The target is a growth inhibitor from Halobacteria, and the binder is an antibody Fv.

Target sequence: MRDERCDVVIAVDPFRGDSSGRPFLIVGSEETPFHGEQYIALSLTTRTWYDERLPLNEGDWDDGGAPRSSSIMPWSVNSIDADLIERYQGRLGTDVVDEATTRLVEYVGPD

Starting design: VH: QVQLVQSGAEVKKPGASVKVSCKAFGYTFLDEYSHWVRQAPGQGLEWVGWIMMQVGTTNYAQKFQGRVTMTRDTSISTAYMELSRLRSDDTAVYYCARSSVYDVDGVIWGQGTMVTVSS VL: DIQMTQSPSSVSASVGDRVTIACRASESIEKQVNWYQQRPGKAPQLLIYAADFLESGVPSRFSGSGSGTDFTLTINSLQPEDFATYYCQQDYSPRPTFGGGTKLEIK

Predicted complex (target, then binder):
Amino acid sequence: MRDERCDVVIAVDPFRGDSSGRPFLIVGSEETPFHGEQYIALSLTTRTWYDERLPLNEGDWDDGGAPRSSSIMPWSVNSIDADLIERYQGRLGTDVVDEATTRLVEYVGPD
Amino acid sequence: QVQLVQSGAEVKKPGASVKVSCKAFGYTFLDEYSHWVRQAPGQGLEWVGWIMMQVGTTNYAQKFQGRVTMTRDTSISTAYMELSRLRSDDTAVYYCARSSVYDVDGVIWGQGTMVTVSS
Amino acid sequence: DIQMTQSPSSVSASVGDRVTIACRASESIEKQVNWYQQRPGKAPQLLIYAADFLESGVPSRFSGSGSGTDFTLTINSLQPEDFATYYCQQDYSPRPTFGGGTKLEIK
Repeated sequence: MRDERCDVVIAVDPFRGDSSGRPFLIVGSEETPFHGEQYIALSLTTRTWYDERLPLNEGDWDDGGAPRSSSIMPWSVNSIDADLIERYQGRLGTDVVDEATTRLVEYVGPD
Repeated sequence: QVQLVQSGAEVKKPGASVKVSCKAFGYTFLDEYSHWVRQAPGQGLEWVGWIMMQVGTTNYAQKFQGRVTMTRDTSISTAYMELSRLRSDDTAVYYCARSSVYDVDGVIWGQGTMVTVSS
Repeated sequence: DIQMTQSPSSVSASVGDRVTIACRASESIEKQVNWYQQRPGKAPQLLIYAADFLESGVPSRFSGSGSGTDFTLTINSLQPEDFATYYCQQDYSPRPTFGGGTKLEIK
């Protein structure tokens, strides 16, 4: 099964050398170049002091969830190599993912 | 795992400045807070401030505002804390610590740097 | 800044005892409290984060609880290696603060 838009995956930083990864929300569509090999993703955080974060409720998860209350960071864009994905954590509903990507578009443009 | 190595002990006179370094061994792709925490002999832990290693934004405890400057050199994964106008009550072990921008778990500490301020 | 008040300042206890250390925040910090252990001459080590999650490698005899303003660290079946000073710390605010510390002395 391939990782898809709205999936939250645990990915490992290849340079840290530990086995624990961090959650990333895949926001890139299947039309993205190299989809299946790398993904456009947004970071999640459990820190509460970023006013621009998009908090997640338990109802925002269509599947799975997070052990701690989490938020999407719509400005924290990453390119995630499929080889670095350690496991699947869950899936967010399309409404909250669309809100997160709308916020990202506002940061990027166009005007 | 990332290790933090700090510069060696310093002995300073009142009114001088000290600059302590903290080098990380092990690269990380994601941004981190580099904290400085001090501990006077026989006393508790006192947060001095942090710098975001990639962004370079700083935040200092009110007590140190105007006397502390935190910088970093990302090319060598090193954070610096400079404390000016030293007084005898600045005598302490100064620790650096790294935490992720995202979560607190997995905090890594340096070995500490003793700074002694005496006449 | 958020003040963290820690009690007691010191405890003497025997191996096998159950020890409880309290920490109170000056305002609600939800569950954003961490607990550190500091052995003499060593840097602090994270034990508990987010009030009640154990850091990797920490023995299960350590546990944390609380939310809002009142938090506790509990050590069940105290061991000789648990002789240390313990600090609570909030990271709810972007300016973290520590409690005053609790020195645990083993009889």

The site consists mostly of target loops, around D13 to D18, T45 to Y50 and P67 to S76, with R22, S43 and L44 on strands. Binder residues are marked heavy or light, and unmarked residues are the target's. Numbering is sequential along each chain. All structures and effects on binding here are computed predictions, not measurements.

Q: Compared with the starting design, does heavy S99G + heavy Y102F improve binding?

A: No, predicted binding declines sharply, so the start remains the working design. Glycine removes the hydrogen bond from heavy S99 to R47. Heavy F102 still lies against R22, S43 and M73 but loses its backbone pairing with T46. Either edit could be responsible.

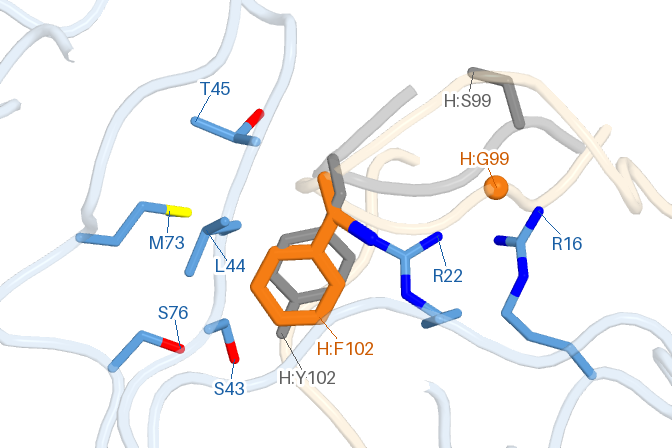
Heavy S99G + heavy Y102F near R22, S43 and M73, with old side chains gray, new ones orange and target residues blue. In every panel, a dashed line is a polar contact in that particular model; the text counts only contacts that most of the models share.

Q: Is a colleague right that light Y49R binds more poorly than the working design?

A: Yes, it is predicted to bind more poorly. Light Y49 rests against R68, whereas arginine puts a second positive charge there. Repulsion is the likely cause, and light F53 also loses its contact with R68.

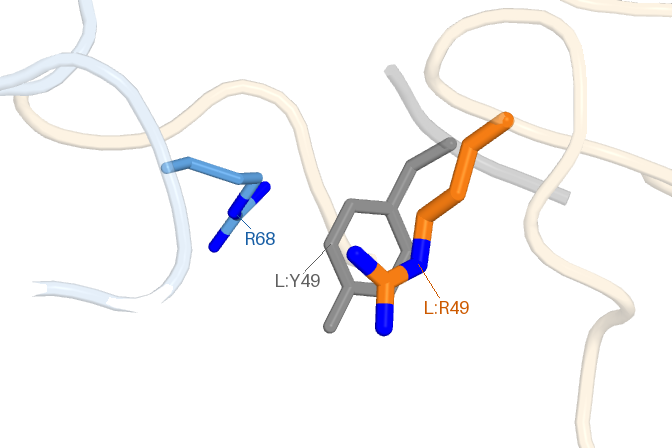
Light Y49R beside target R68.

Q: Does heavy Y33R show enhanced affinity over the working design?

A: No, predicted affinity is greatly diminished. Heavy Y33 lies against R47 and W49 and hydrogen-bonds to W49 and Y50. The variant cannot be placed reliably, perhaps because it trades an aromatic ring for a positive charge near R47.

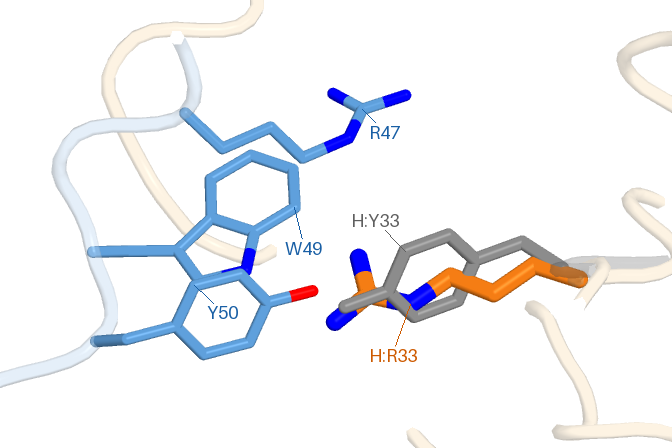
Heavy Y33R, overlaid on the earlier pose, with R47, W49 and Y50.

Q: Would heavy V101E + light F53K be preferred for engaging the target?

A: No, the working design is expected to bind far better. There, the backbone of heavy V101 bonds to Y50, and light F53 leans on R68. The variant's binding geometry is uncertain. Lysine may repel R68, but this trial cannot separate the edits.

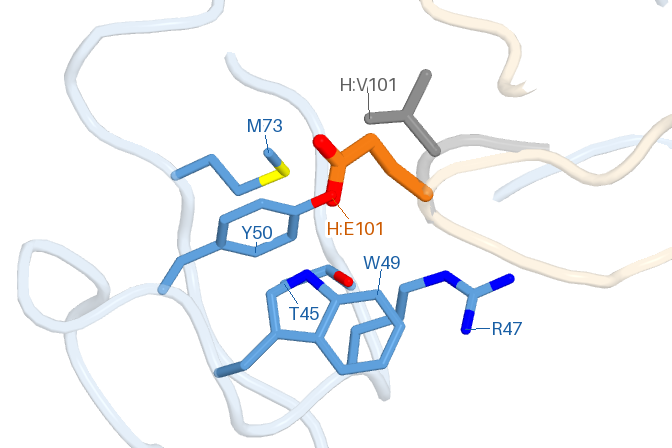
Heavy V101E, overlaid on the earlier pose, with T45, W49, Y50 and M73.

Q: How does light Q32H affect recognition of the target?

A: Predicted recognition improves, and this becomes the working design. Both side chains touch T48, though the flat histidine ring may fit it better. The benefit could also be indirect: heavy F29 now meets D13, and heavy Y102 gains hydrogen bonds to S43 and T46.

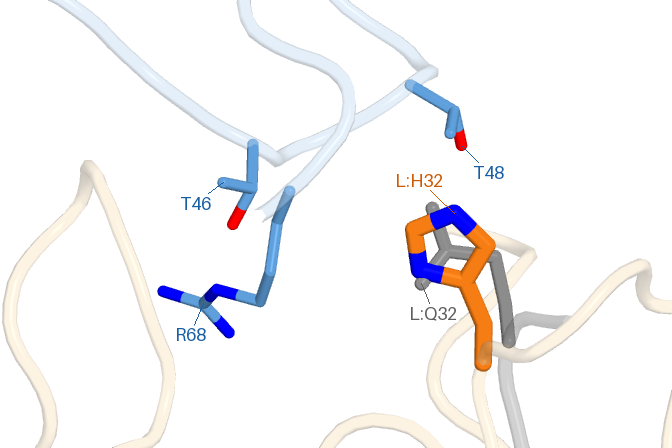
Light Q32H with T46, T48 and R68.

Q: Does heavy Y27L + heavy D103W improve on the working design's binding?

A: No, computed binding falls steeply. Heavy L27 keeps the contact with F15. Heavy D103 forms salt bridges with R22 and R68 and hydrogen-bonds to T46, and tryptophan gives these up while merely resting against R22. Losing the acid is the likelier cause, although it is not tested alone.

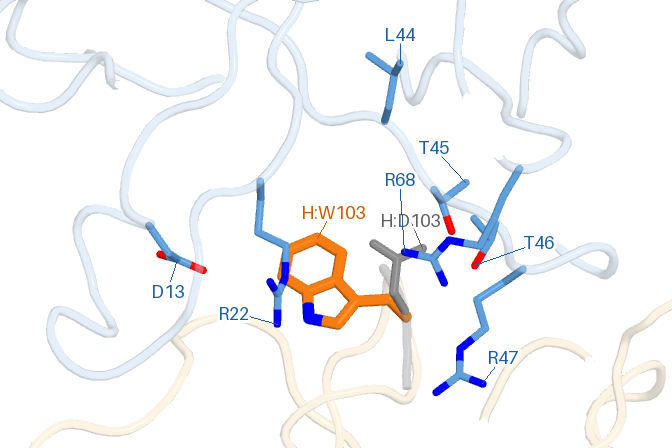
Heavy D103W among R22, T46, R47 and R68.

Q: Is it true that heavy S100R + heavy D105Y + light D91F weakens binding?

A: Yes, predicted binding is far weaker, with no dependable pose. In the working design, heavy S100 hydrogen-bonds to R22, heavy D105 pairs with R22 and R68, and light D91 pairs with R47. Removing acids while adding a positive charge probably suits these arginines poorly.

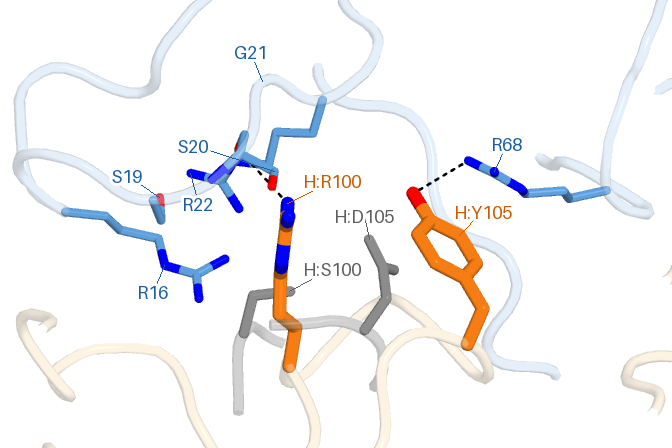
Heavy S100R + heavy D105Y near R16, R22 and R68.

Q: Does light D91R enhance affinity over the working design?

A: No, modelled affinity is much diminished, and the complex has no trustworthy arrangement. The edit replaces the salt-bridge partner of R47 with another arginine, presumably turning attraction into repulsion.

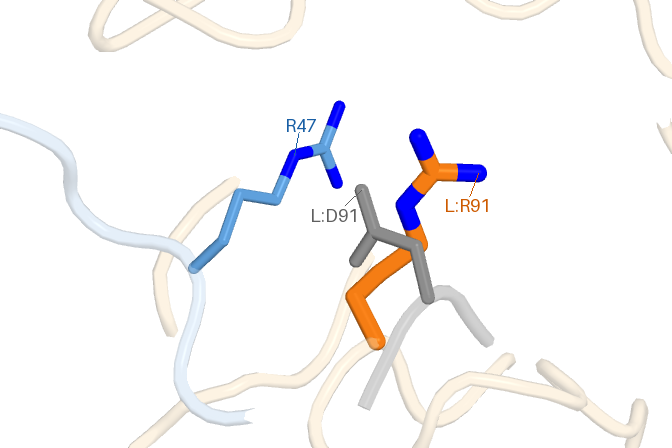
Light D91R beside target R47.

Q: Would heavy S100G be preferred over the working design?

A: No, the working design is predicted to bind better. Glycine keeps the backbone bond to R47 but loses serine's hydrogen bond and packing with R22, suggesting that even this small side chain contributes. Heavy Y27 also loses contact with F15.

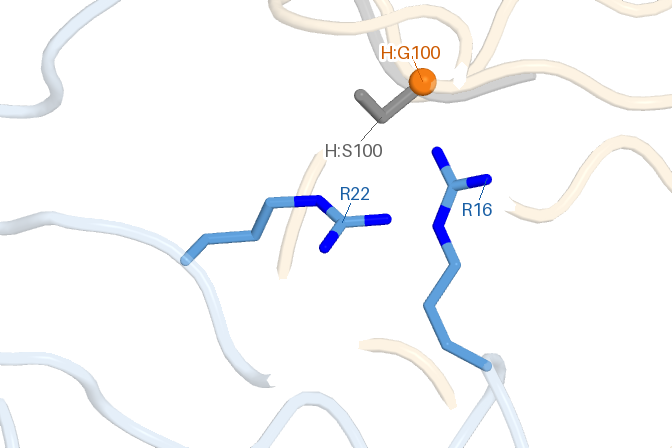
Heavy S100G with R16 and R22.

Q: What does heavy V104Y do to recognition?

A: Predicted recognition suffers. Valine only grazes R47, while tyrosine settles against it, and heavy L30 gains contact with F24. However, hydrogen bonds from heavy T28 to D13 and from heavy Y102 to T46 disappear. Making room for the ring may disturb the wider fit.

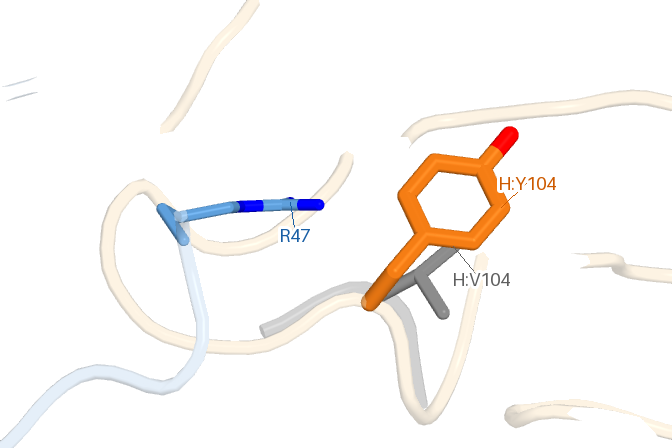
Heavy V104Y beside target R47.

Q: Compared with the working design, is binding improved by heavy Y33F + heavy S100T?

A: No, predicted binding declines greatly, leaving the pose unresolved. Phenylalanine lacks the hydroxyl with which heavy Y33 can bond to W49 and Y50. Threonine adds a methyl group where heavy S100 meets R22. Lost bonding, crowding or both could explain the result.

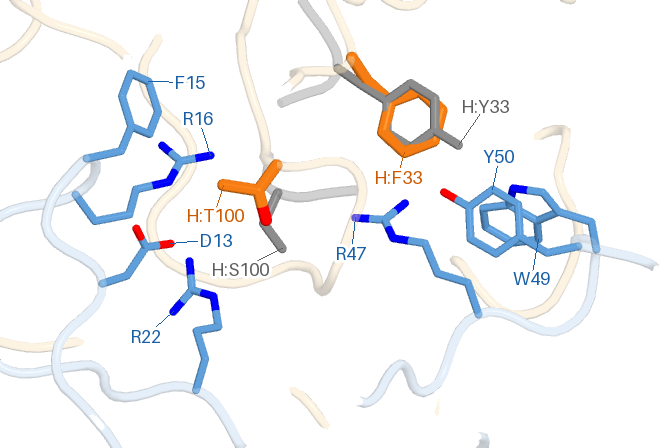
Heavy Y33F + heavy S100T with R22, R47, W49 and Y50.

Q: A colleague thinks heavy Y27N + heavy V104Q binds more poorly than the working design. Is that so?

A: No, it is predicted to bind more strongly, and both edits are carried forward. Heavy Q104 hydrogen-bonds to T46 and R68, which valine's side chain cannot do. Heavy N27 retains little of tyrosine's contact with F15, and some bonds lapse elsewhere, including heavy S99 to R47. The new polar contacts may outweigh these losses, but neither edit is isolated.

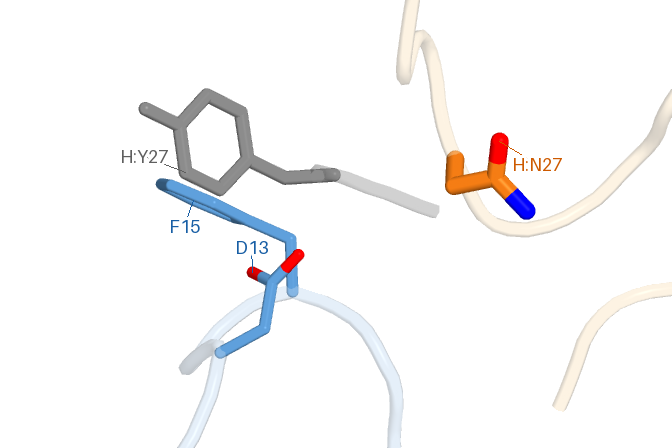
Heavy Y27N with D13 and F15.

Q: Does heavy F29S + heavy Q104S + light P94S show enhanced affinity?

A: Yes, computed affinity is enhanced, making this the working design. Heavy S29 stays against F15 and R16 and adds a backbone bond to F15, whose backbone also gains a bond from heavy T28. A smaller side chain may let these loops draw closer. Heavy S104 bonds to R47 in place of T46 and R68, while light S94 keeps proline's contact with W49. The credit belongs to the set.

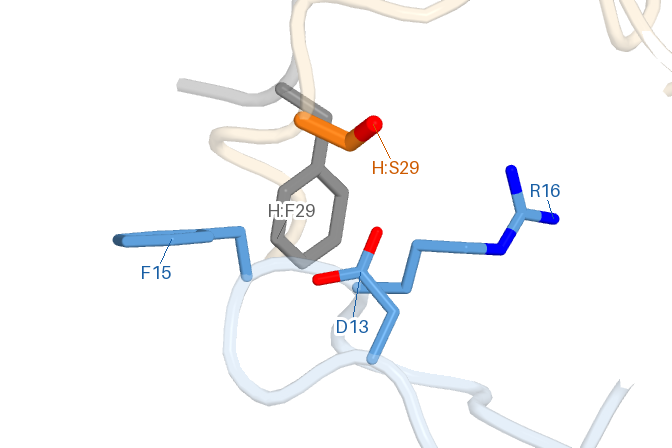
Heavy F29S with D13, F15 and R16.

Q: Would heavy N27Y + heavy Y33I + heavy G106N be preferred for engaging the target?

A: No, the working design is expected to bind better. Heavy Y27 turns a faint contact into packing and hydrogen bonds along F15 to G17, but heavy T28 and heavy S29 lose their bonds to F15. Heavy I33 touches W49 without bonding to it or Y50, and heavy N106 loses glycine's glancing contact with R16. The gains apparently fail to offset the losses.

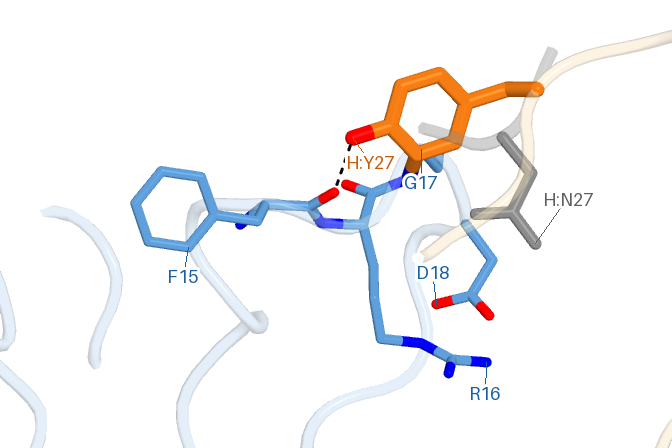
Heavy N27Y along F15, R16, G17 and D18.

Q: How is recognition affected by heavy T28L + heavy S104E?

A: Predicted recognition suffers badly, and no reliable pose emerges. Leucine lacks the hydroxyl that heavy T28 offers the F15 backbone. Glutamate might seem suited to R47, but it may be too long to replace the bond from heavy S104. Which edit matters more is unknown.

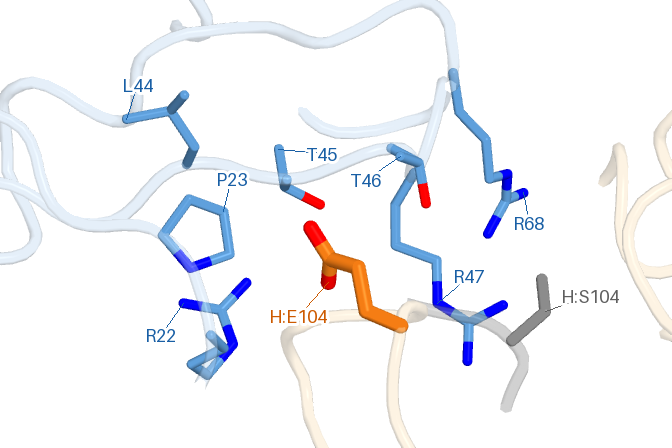
Heavy S104E, overlaid on the earlier pose, with R22, T46, R47 and R68.

Q: Does heavy N27D + heavy Y102L improve binding over the working design?

A: No, modelled binding drops sharply. Heavy L102 still touches S43 and M73 but loses tyrosine's packing against R22 and its backbone bonds to T46 and R47. Heavy D27 meets G17, while heavy T28 loses a bond to F15. The ring may help seat its loop, though both edits could contribute.

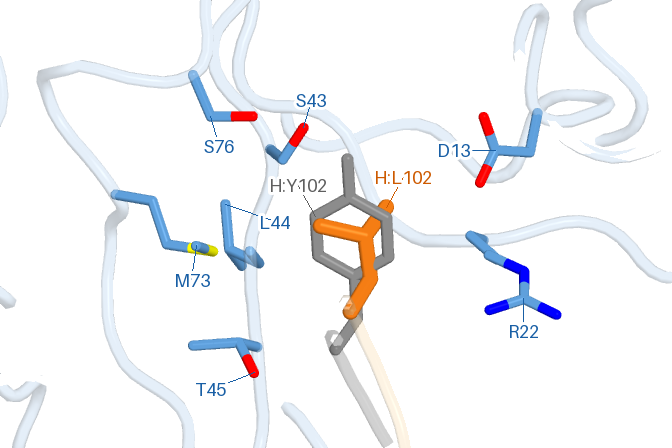
Heavy Y102L among R22, S43, T45 and M73.

The best design overall carries heavy Y27N + heavy F29S + heavy V104S + light Q32H + light P94S. It is predicted to bind far better than the start, with a confidently modelled interface.

Final design: VH: QVQLVQSGAEVKKPGASVKVSCKAFGNTSLDEYSHWVRQAPGQGLEWVGWIMMQVGTTNYAQKFQGRVTMTRDTSISTAYMELSRLRSDDTAVYYCARSSVYDSDGVIWGQGTMVTVSS VL: DIQMTQSPSSVSASVGDRVTIACRASESIEKHVNWYQQRPGKAPQLLIYAADFLESGVPSRFSGSGSGTDFTLTINSLQPEDFATYYCQQDYSSRPTFGGGTKLEIK

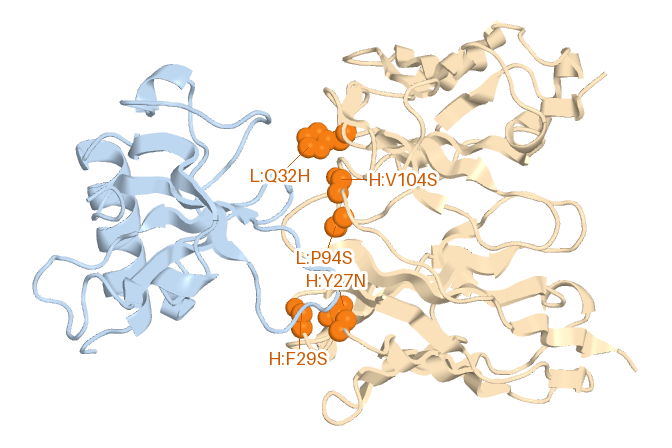
The final complex, with the target pale blue, the binder pale orange and side chains that differ from the start as orange spheres.

The predictions favor a binder that meets this target's arginines with acids and aromatic rings. Light D91 pairs with R47, heavy D103 pairs with R22, and aromatics at light 49 and 53 suit the surface near R68. Tyrosine is favored at heavy 33, bonding to W49 and Y50, and at heavy 102, lying against R22, S43 and M73 while its backbone bonds along T45 to R47. Histidine is preferred to glutamine at light 32, beside T48.

Around this core, the predictions favor small polar side chains: serine at heavy 100 and 104 near R47, and threonine and serine at heavy 28 and 29 along the F15 backbone. Several of these preferences rest on combined edits and are therefore tentative. The predictions argue against adding positive charge near R22, R47 or R68, removing the acids that pair with them, and gaining bulky contacts at the expense of hydrogen bonds between the loops.